# Shaping a nanobody against a bacterial Dabb family protein

The starting design was a 117-residue nanobody, modelled against a bacterial Dabb family protein. All structures and binding effects here were computed rather than measured, and may be mistaken.

Target sequence: MSIRHVVLFSFKPATDADLIQRLIDELNALPSVIDEINEWTIVEHVGRRDYAAQFAIIASFDSLDAVNRYLAHPAHVRVVEQALPWIDNLLEHDHPLPSARATRGG

Starting nanobody: QVQLQESGGGLVQAGGSLRLSCAASGSISSDTPAGWYRQAPGKQRELVAVIVEEATNYADSVKGRFTISRDNAKNTVYLQMDSLRPEDTAVYYCNAILRIQKLEEYWGQGTQVTVSS

Co-folded model of the target and the binder:
Amino acid sequence: MSIRHVVLFSFKPATDADLIQRLIDELNALPSVIDEINEWTIVEHVGRRDYAAQFAIIASFDSLDAVNRYLAHPAHVRVVEQALPWIDNLLEHDHPLPSARATRGG
Amino acid sequence: QVQLQESGGGLVQAGGSLRLSCAASGSISSDTPAGWYRQAPGKQRELVAVIVEEATNYADSVKGRFTISRDNAKNTVYLQMDSLRPEDTAVYYCNAILRIQKLEEYWGQGTQVTVSS
Repeated sequence: MSIRHVVLFSFKPATDADLIQRLIDELNALPSVIDEINEWTIVEHVGRRDYAAQFAIIASFDSLDAVNRYLAHPAHVRVVEQALPWIDNLLEHDHPLPSARATRGG
Repeated sequence: QVQLQESGGGLVQAGGSLRLSCAASGSISSDTPAGWYRQAPGKQRELVAVIVEEATNYADSVKGRFTISRDNAKNTVYLQMDSLRPEDTAVYYCNAILRIQKLEEYWGQGTQVTVSS
């Protein structure tokens, strides 16, 4: 059962912009080293509402077990260790994706 | 407030075994990332093993010798260390990522492992 993995997060107000960019770049490198990641994008919020998260990670995995292996992957653990001291808010959400549709000839 | 307490360290001969325990003072979900790190004198703290549910990963230097596991009923994470080498000498720390007020890493106080040749 494929899983959509969504993370909404924001950095603390005084966090250095160069540091933020480095952390985002390290997160974007994860698909190249973690085979479980099927889809991956990080996008920044548009607009000025105070309660919006700054960033969204939108990813997909083949199963919840694959999400757990991703979370346990050393590359992921390392990036999280570097990022967490600077995170103001983080929410995570996993939900099942619908089954792929078959294409038929004929 | 959740506290992490390591135990099981000590002095052991090379080739021997130890089992470290990390007990949590409160209930922690089994899909919360938890792990073991170690720090030798003058070295940076390094990841040894991590567990999320049944998914595990290990540093290359300990693969095949160390096993991380979890007993959810006891709120305890274990590190079974076999075929110990003098290079495994370090203070071992457990950690978990938890939300008490905000999402943070939580660390135990550490337990010393000394492997004599």

Numbering runs sequentially along each chain, without an antibody scheme.

The nanobody lay along a largely helical surface. Its CDR2 residues V50, V52, E53, A55 and N57 covered the target between N68 and V77. From the framework, L47 met target V77 and Y37 hydrogen-bonded to target E81. In CDR3, I97 and L103 rested against target L84, with L103 also reaching L90, and R99 hydrogen-bonded to the target's L90 backbone. Binder K102 and E105 sat near like charges, target K12 and E81 respectively.

Each round was built on the best design so far and compared with it.

## Round 1: A55->N

Replacing A55 in CDR2 with asparagine made binding less likely, by the model. Asparagine kept alanine's contacts with target N68 and R69 and added a hydrogen bond to D65, while binder N57 gained one to the target's A72 backbone. Burying a polar group may have cost more than these bonds returned. Alanine stayed.

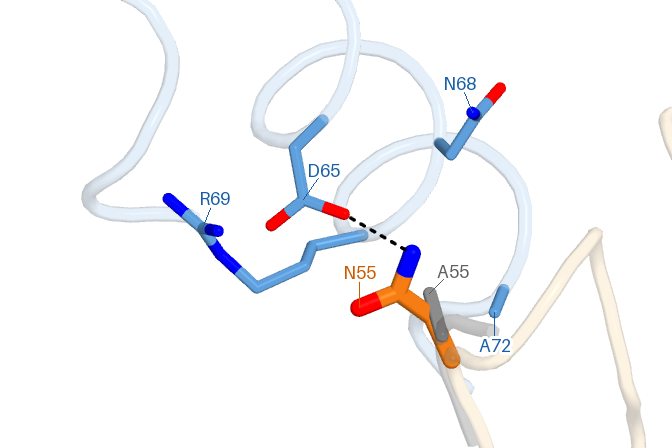
A55->N near target D65, N68 and R69, with the old side chain gray, the new one orange and target residues blue. Each close-up shows one of several predicted models, with close polar atoms joined by dashes; the discussion ignores those that don't recur across predictions.

## Round 2: V52->A

With alanine replacing V52 in CDR2, the model found the nanobody far less likely to bind. Valine had nestled against target N68, L71 and A72, whereas the variant could not be placed reliably. Losing two methyl groups probably left that patch underfilled, and valine was retained.

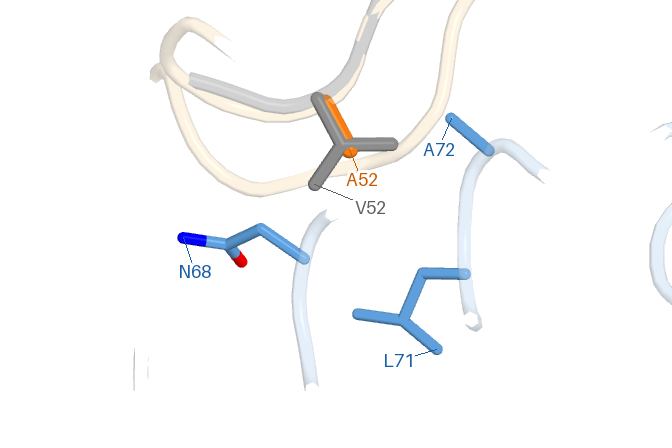
V52->A beside target N68, L71 and A72.

## Round 3: A55->E

Glutamate at binder position 55 made predicted binding far less likely and was discarded. Alanine's fit against target N68 and R69 gave way to an uncertain pose. Although R69 offered an opposite charge, the added bulk or the nearby acidic target D65 may have mattered more.

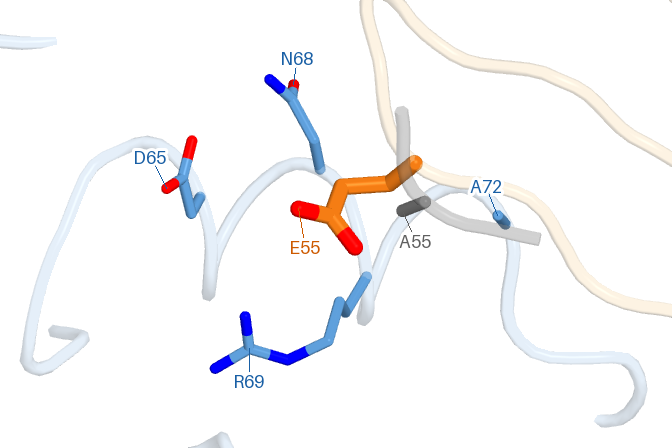
A55->E with target D65, N68, R69 and A72.

## Round 4: Q101->G

Changing Q101 in CDR3 to glycine gave a design more likely to bind, by the model, and it became the best design so far. Neither residue held a lasting contact with the target, though binder N57 gained a hydrogen bond to the target's A72 backbone. Glycine may have let the loop bend more comfortably.

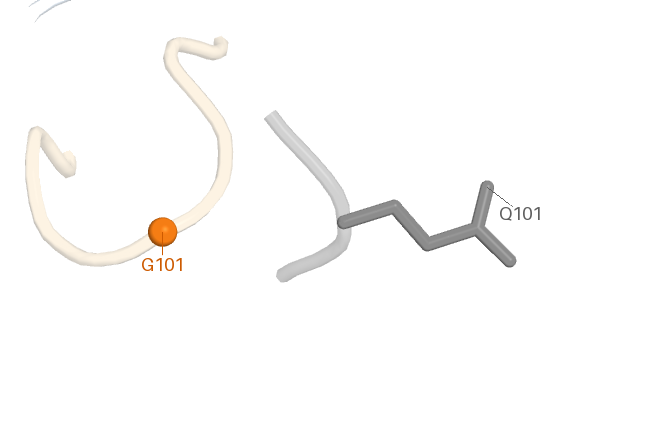
Q101->G, with the old binder overlaid on the new pose and no target residue near enough to draw.

## Round 5: A55->G and L103->V

Shortening both A55 in CDR2 and L103 in CDR3 made binding much less likely in the model. Alanine had met target N68 and R69, and leucine target L84 and L90, but now no dependable pose emerged. Either loss of nonpolar surface could have been responsible, and neither replacement was kept.

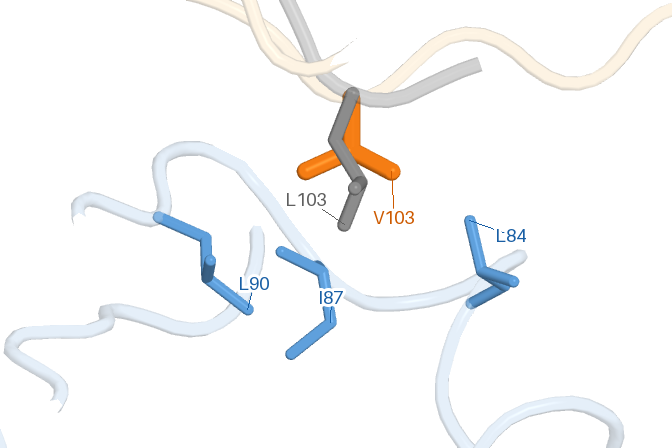
L103->V near target L84, I87 and L90.

## Round 6: D31->G

The model judged glycine in place of CDR1's D31 less likely to bind, so aspartate remained. Aspartate had only grazed target N68, and glycine made no consistent contact. Binder N57 also lost its bond to the target's A72 backbone, suggesting an indirect effect through loop shape.

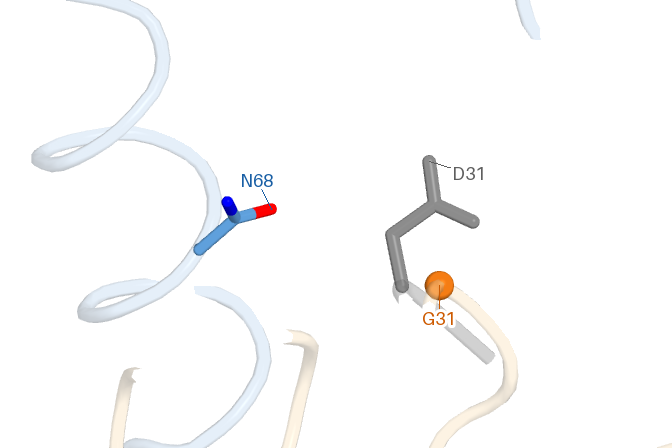
D31->G beside target N68.

## Round 7: N57->G and E105->S

Together, N57->G in CDR2 and E105->S in CDR3 made the nanobody more likely to bind, by the model, and both were carried forward. Asparagine had bonded to the target's A72 backbone and leaned on P74; glycine merely brushed both. Serine touched target L84 more lightly than glutamate had, while binder L47 gained contact with target P74. Removing a negative charge near target E81 may have helped, but the two effects could not be separated.

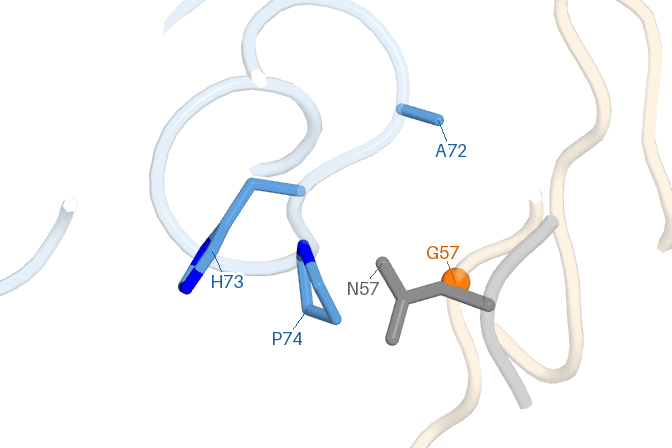
N57->G with target A72, H73 and P74.

## Round 8: A55->Q

Glutamine at CDR2 position 55 lowered the predicted likelihood of binding and was dropped. It met target N68 and R69 just as alanine did, so the contacts did not explain the loss. Alongside asparagine and glutamate, it suggested a site poorly suited to larger polar groups.

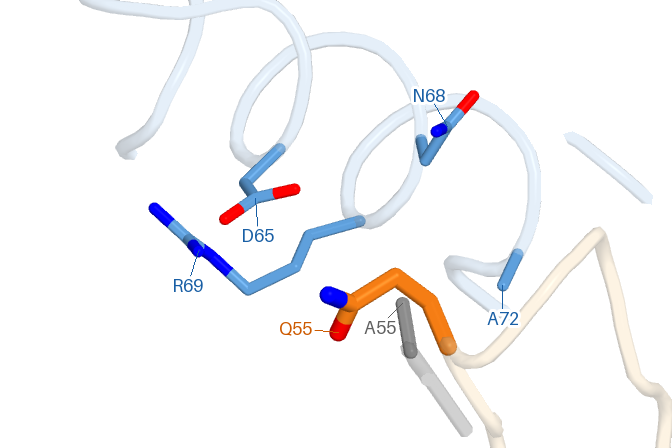
A55->Q near target D65, N68, R69 and A72.

## Round 9: G57->L and Y58->K

This pair of CDR2 replacements left the design far less likely to bind, by the model. Leucine pressed more fully against target A72 and P74, while lysine lost tyrosine's faint touch on P74. Binder Y37 regained its hydrogen bond to target E81, but binder L47 lost contact with P74. Leucine may have crowded that area, though lysine could also have been responsible. Both were discarded.

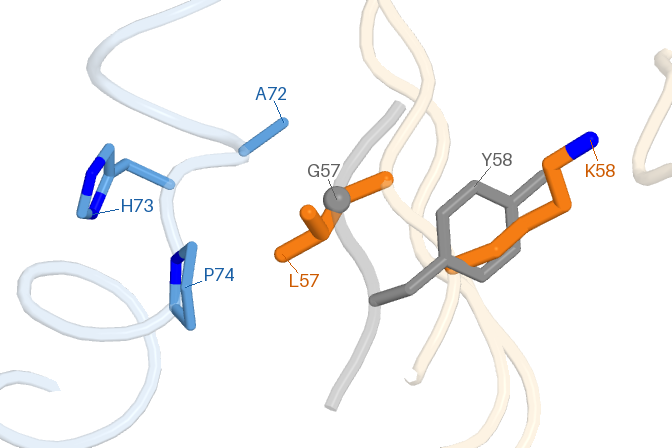
G57->L and Y58->K with target A72, H73 and P74.

## Round 10: V52->Y

With tyrosine at CDR2 position 52, predicted binding became much less likely. The ring still met target N68 and L71 but lost valine's contact with A72. Since alanine had also fared badly, the site appeared to need something close to valine's size, and valine stayed.

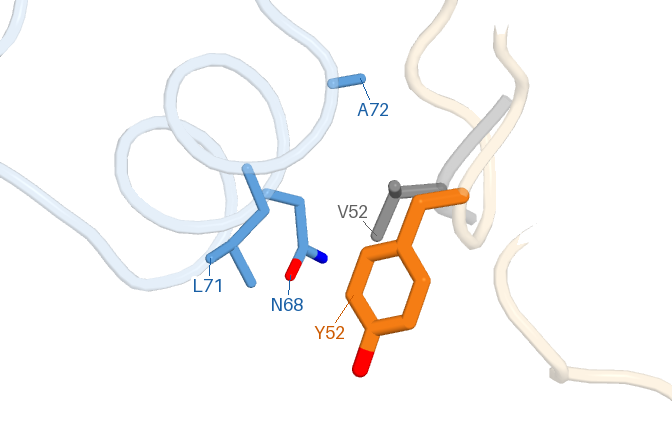
V52->Y beside target N68, L71 and A72.

## Round 11: P33->I

Isoleucine in place of CDR1's P33 was more likely to bind, by the model, and joined the best design so far. Proline had made no persistent contact, whereas isoleucine lightly touched target L71, H76 and V77. Binder R99 exchanged its bond to the target's L90 backbone for a salt bridge with target E92. Binder G101 formed a backbone-to-backbone hydrogen bond with L90, binder L103 reached target I87, and binder V52 lost target N68. The gain may have come from both added nonpolar contact and a reseated CDR3.

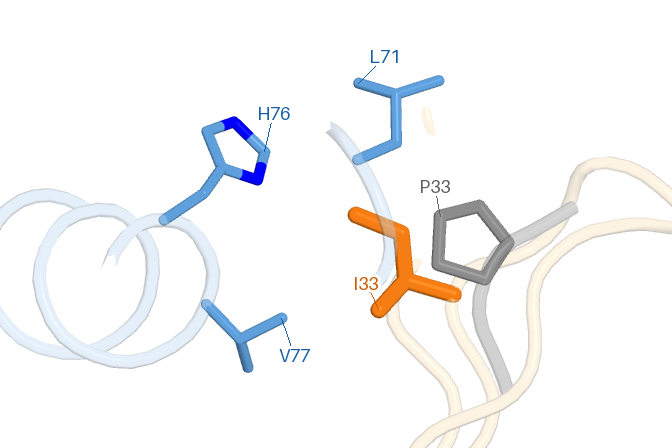
P33->I near target L71, H76 and V77.

## Round 12: T56->L and G101->I

The model rated T56->L in CDR2, combined with G101->I in CDR3, far less likely to bind. Leucine skimmed target A72 much as threonine had. Isoleucine lost glycine's backbone bond to target L90, and binder L103 lost target I87 and L90. A branched side chain plausibly distorted CDR3, although its effect was not isolated. The pair was rejected.

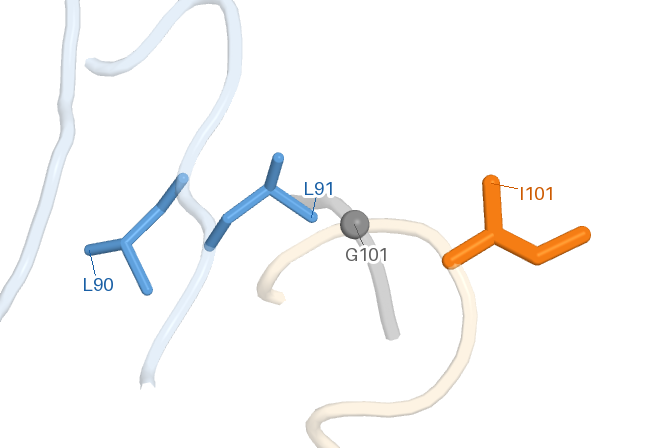
G101->I with target L90 and L91.

## Round 13: G57->S

Serine at CDR2 position 57 left the predicted likelihood of binding about the same. It improved on glycine's light touch by bonding to the target's A72 backbone and resting against P74. Binder Y37 regained its bond to target E81, and binder V52 its contact with target N68. These additions brought no clear benefit, so glycine remained.

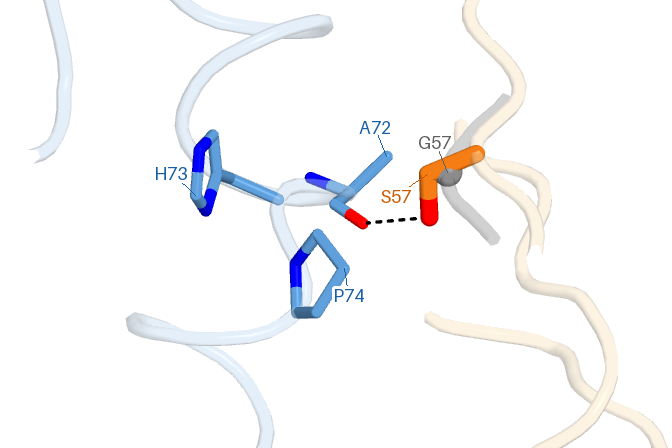
G57->S beside target A72, H73 and P74.

## Round 14: V50->L

Exchanging CDR2's V50 for leucine made binding neither more nor less likely, by the model. Leucine kept valine's contacts with target A72 and V77 and added P74. Again, binder Y37 bonded to target E81 and binder V52 met target N68. The site seemed to accept either aliphatic residue, and valine was kept.

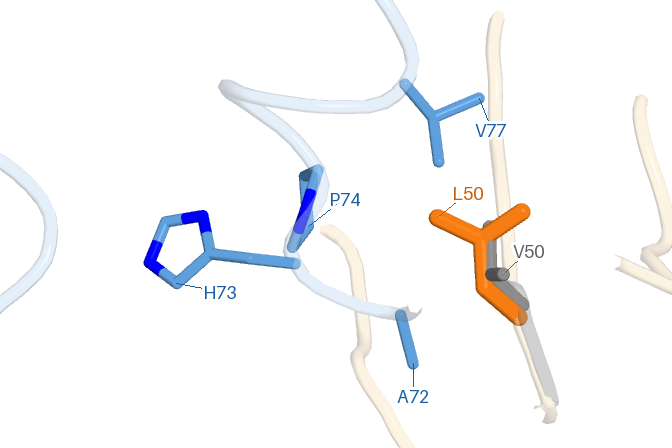
V50->L near target A72, P74 and V77.

## Round 15: A59->S

Predicted binding was about as likely with serine replacing A59 in CDR2. Alanine had brushed target R78, and serine brushed P74 as well. A hydroxyl apparently mattered little at this edge, and it was not adopted.

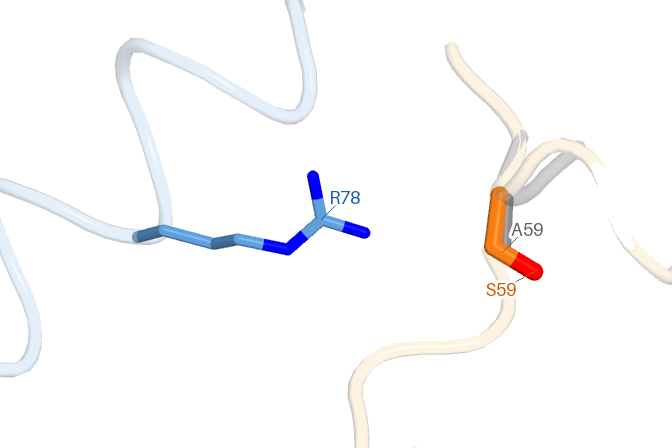
A59->S beside target R78.

## Round 16: G57->L and R99->N

Combining G57->L in CDR2 with R99->N in CDR3 made the design far less likely to bind, by the model. Glycine had lain lightly against target A72 and P74, and arginine had paired with target E92; the variant had no trustworthy pose. Asparagine could not supply that salt bridge, but leucine at 57 had appeared in another large decline, so the cause stayed open. Neither was kept.

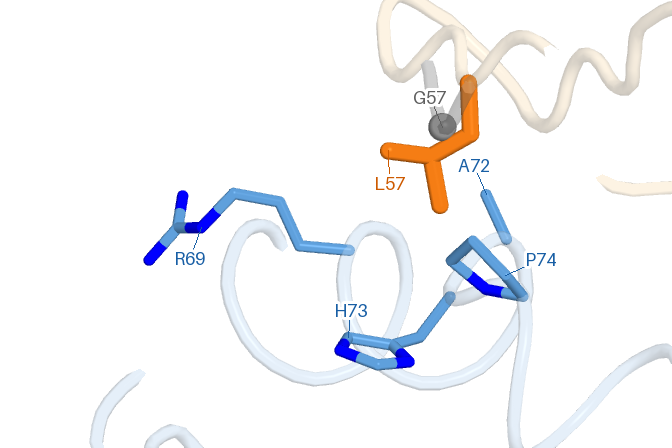
G57->L with target R69, A72, H73 and P74.

## Round 17: E53->L and I97->M

Binding was less likely, in the model, with E53->L in CDR2 and I97->M in CDR3. Leucine touched target N68 more weakly than glutamate had, though binder V52 regained that contact. Methionine preserved isoleucine's contacts with target V80 and L84. However, binder R99 reverted from target E92 to the L90 backbone, binder G101 lost its bond to L90, and binder L103 lost target I87. This shift in CDR3 may explain the decline, and both replacements were dropped.

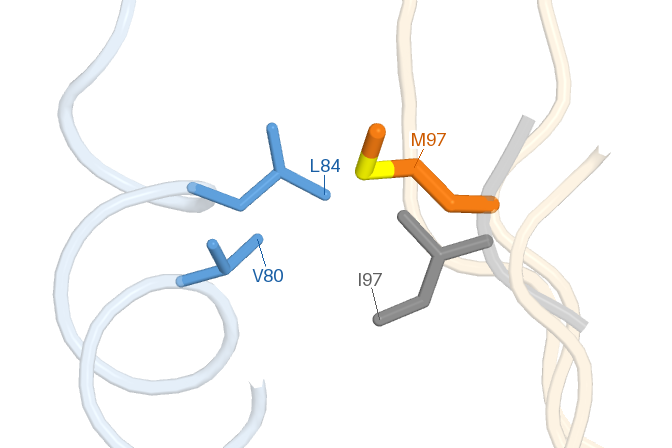
I97->M near target V80 and L84.

## Round 18: Y58->F

Phenylalanine in place of CDR2's Y58 was about equally likely to bind, by the model. Both rings just reached target P74, suggesting that the hydroxyl contributed little. Tyrosine stayed.

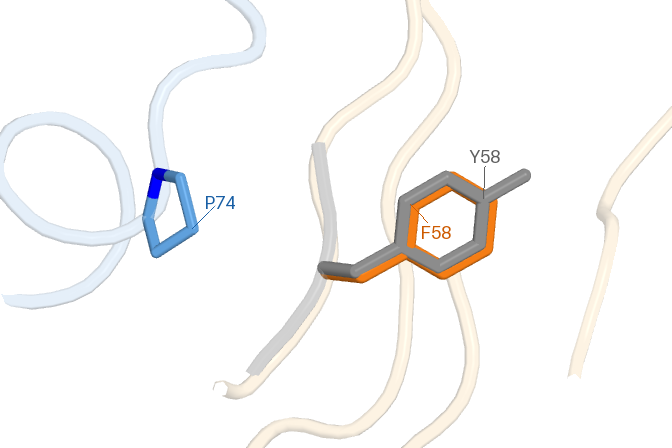
Y58->F beside target P74.

## The resulting design

The best design overall carried P33->I, N57->G, Q101->G and E105->S. By the model, it was far more likely to bind than the starting nanobody, and its interface was predicted with confidence.

Final nanobody: QVQLQESGGGLVQAGGSLRLSCAASGSISSDTIAGWYRQAPGKQRELVAVIVEEATGYADSVKGRFTISRDNAKNTVYLQMDSLRPEDTAVYYCNAILRIGKLESYWGQGTQVTVSS

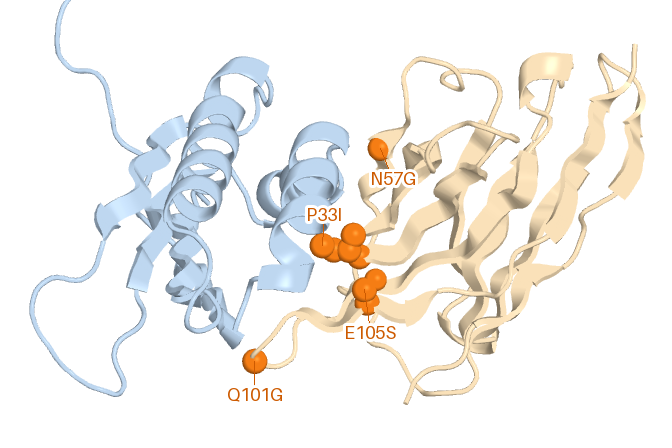
The whole final complex, with the target pale blue, the binder pale orange and side chains that differ from the start as orange spheres.

## What this target wants from a binder

The predictions favored compact nonpolar side chains along the target's helical surface. Binder V52 fitted target L71 and A72, and binder A55 fitted target N68 and R69. Valine or leucine at binder position 50 covered target A72 and V77, with isoleucine preferred over proline at 33. Binder Y37, L47 and E53 added contacts with target E81, P74 and V77, and N68, respectively. Small glycine or serine suited binder position 57.

In CDR3, the favored arrangement placed aliphatic I97 and L103 over target V80, L84, I87 and L90, with small, neutral S105 alongside. Positively charged R99 paired with target E92, and G101 bonded to the target's L90 backbone.

The predictions argued against a much smaller or larger residue at binder position 52, larger polar or acidic residues at 55, and glycine at 31. Leucine at 57, isoleucine at 101, valine at 103 and asparagine at 99 were also suspect, though each was tested only in combination. Extra contacts alone did not reliably make predicted binding more likely.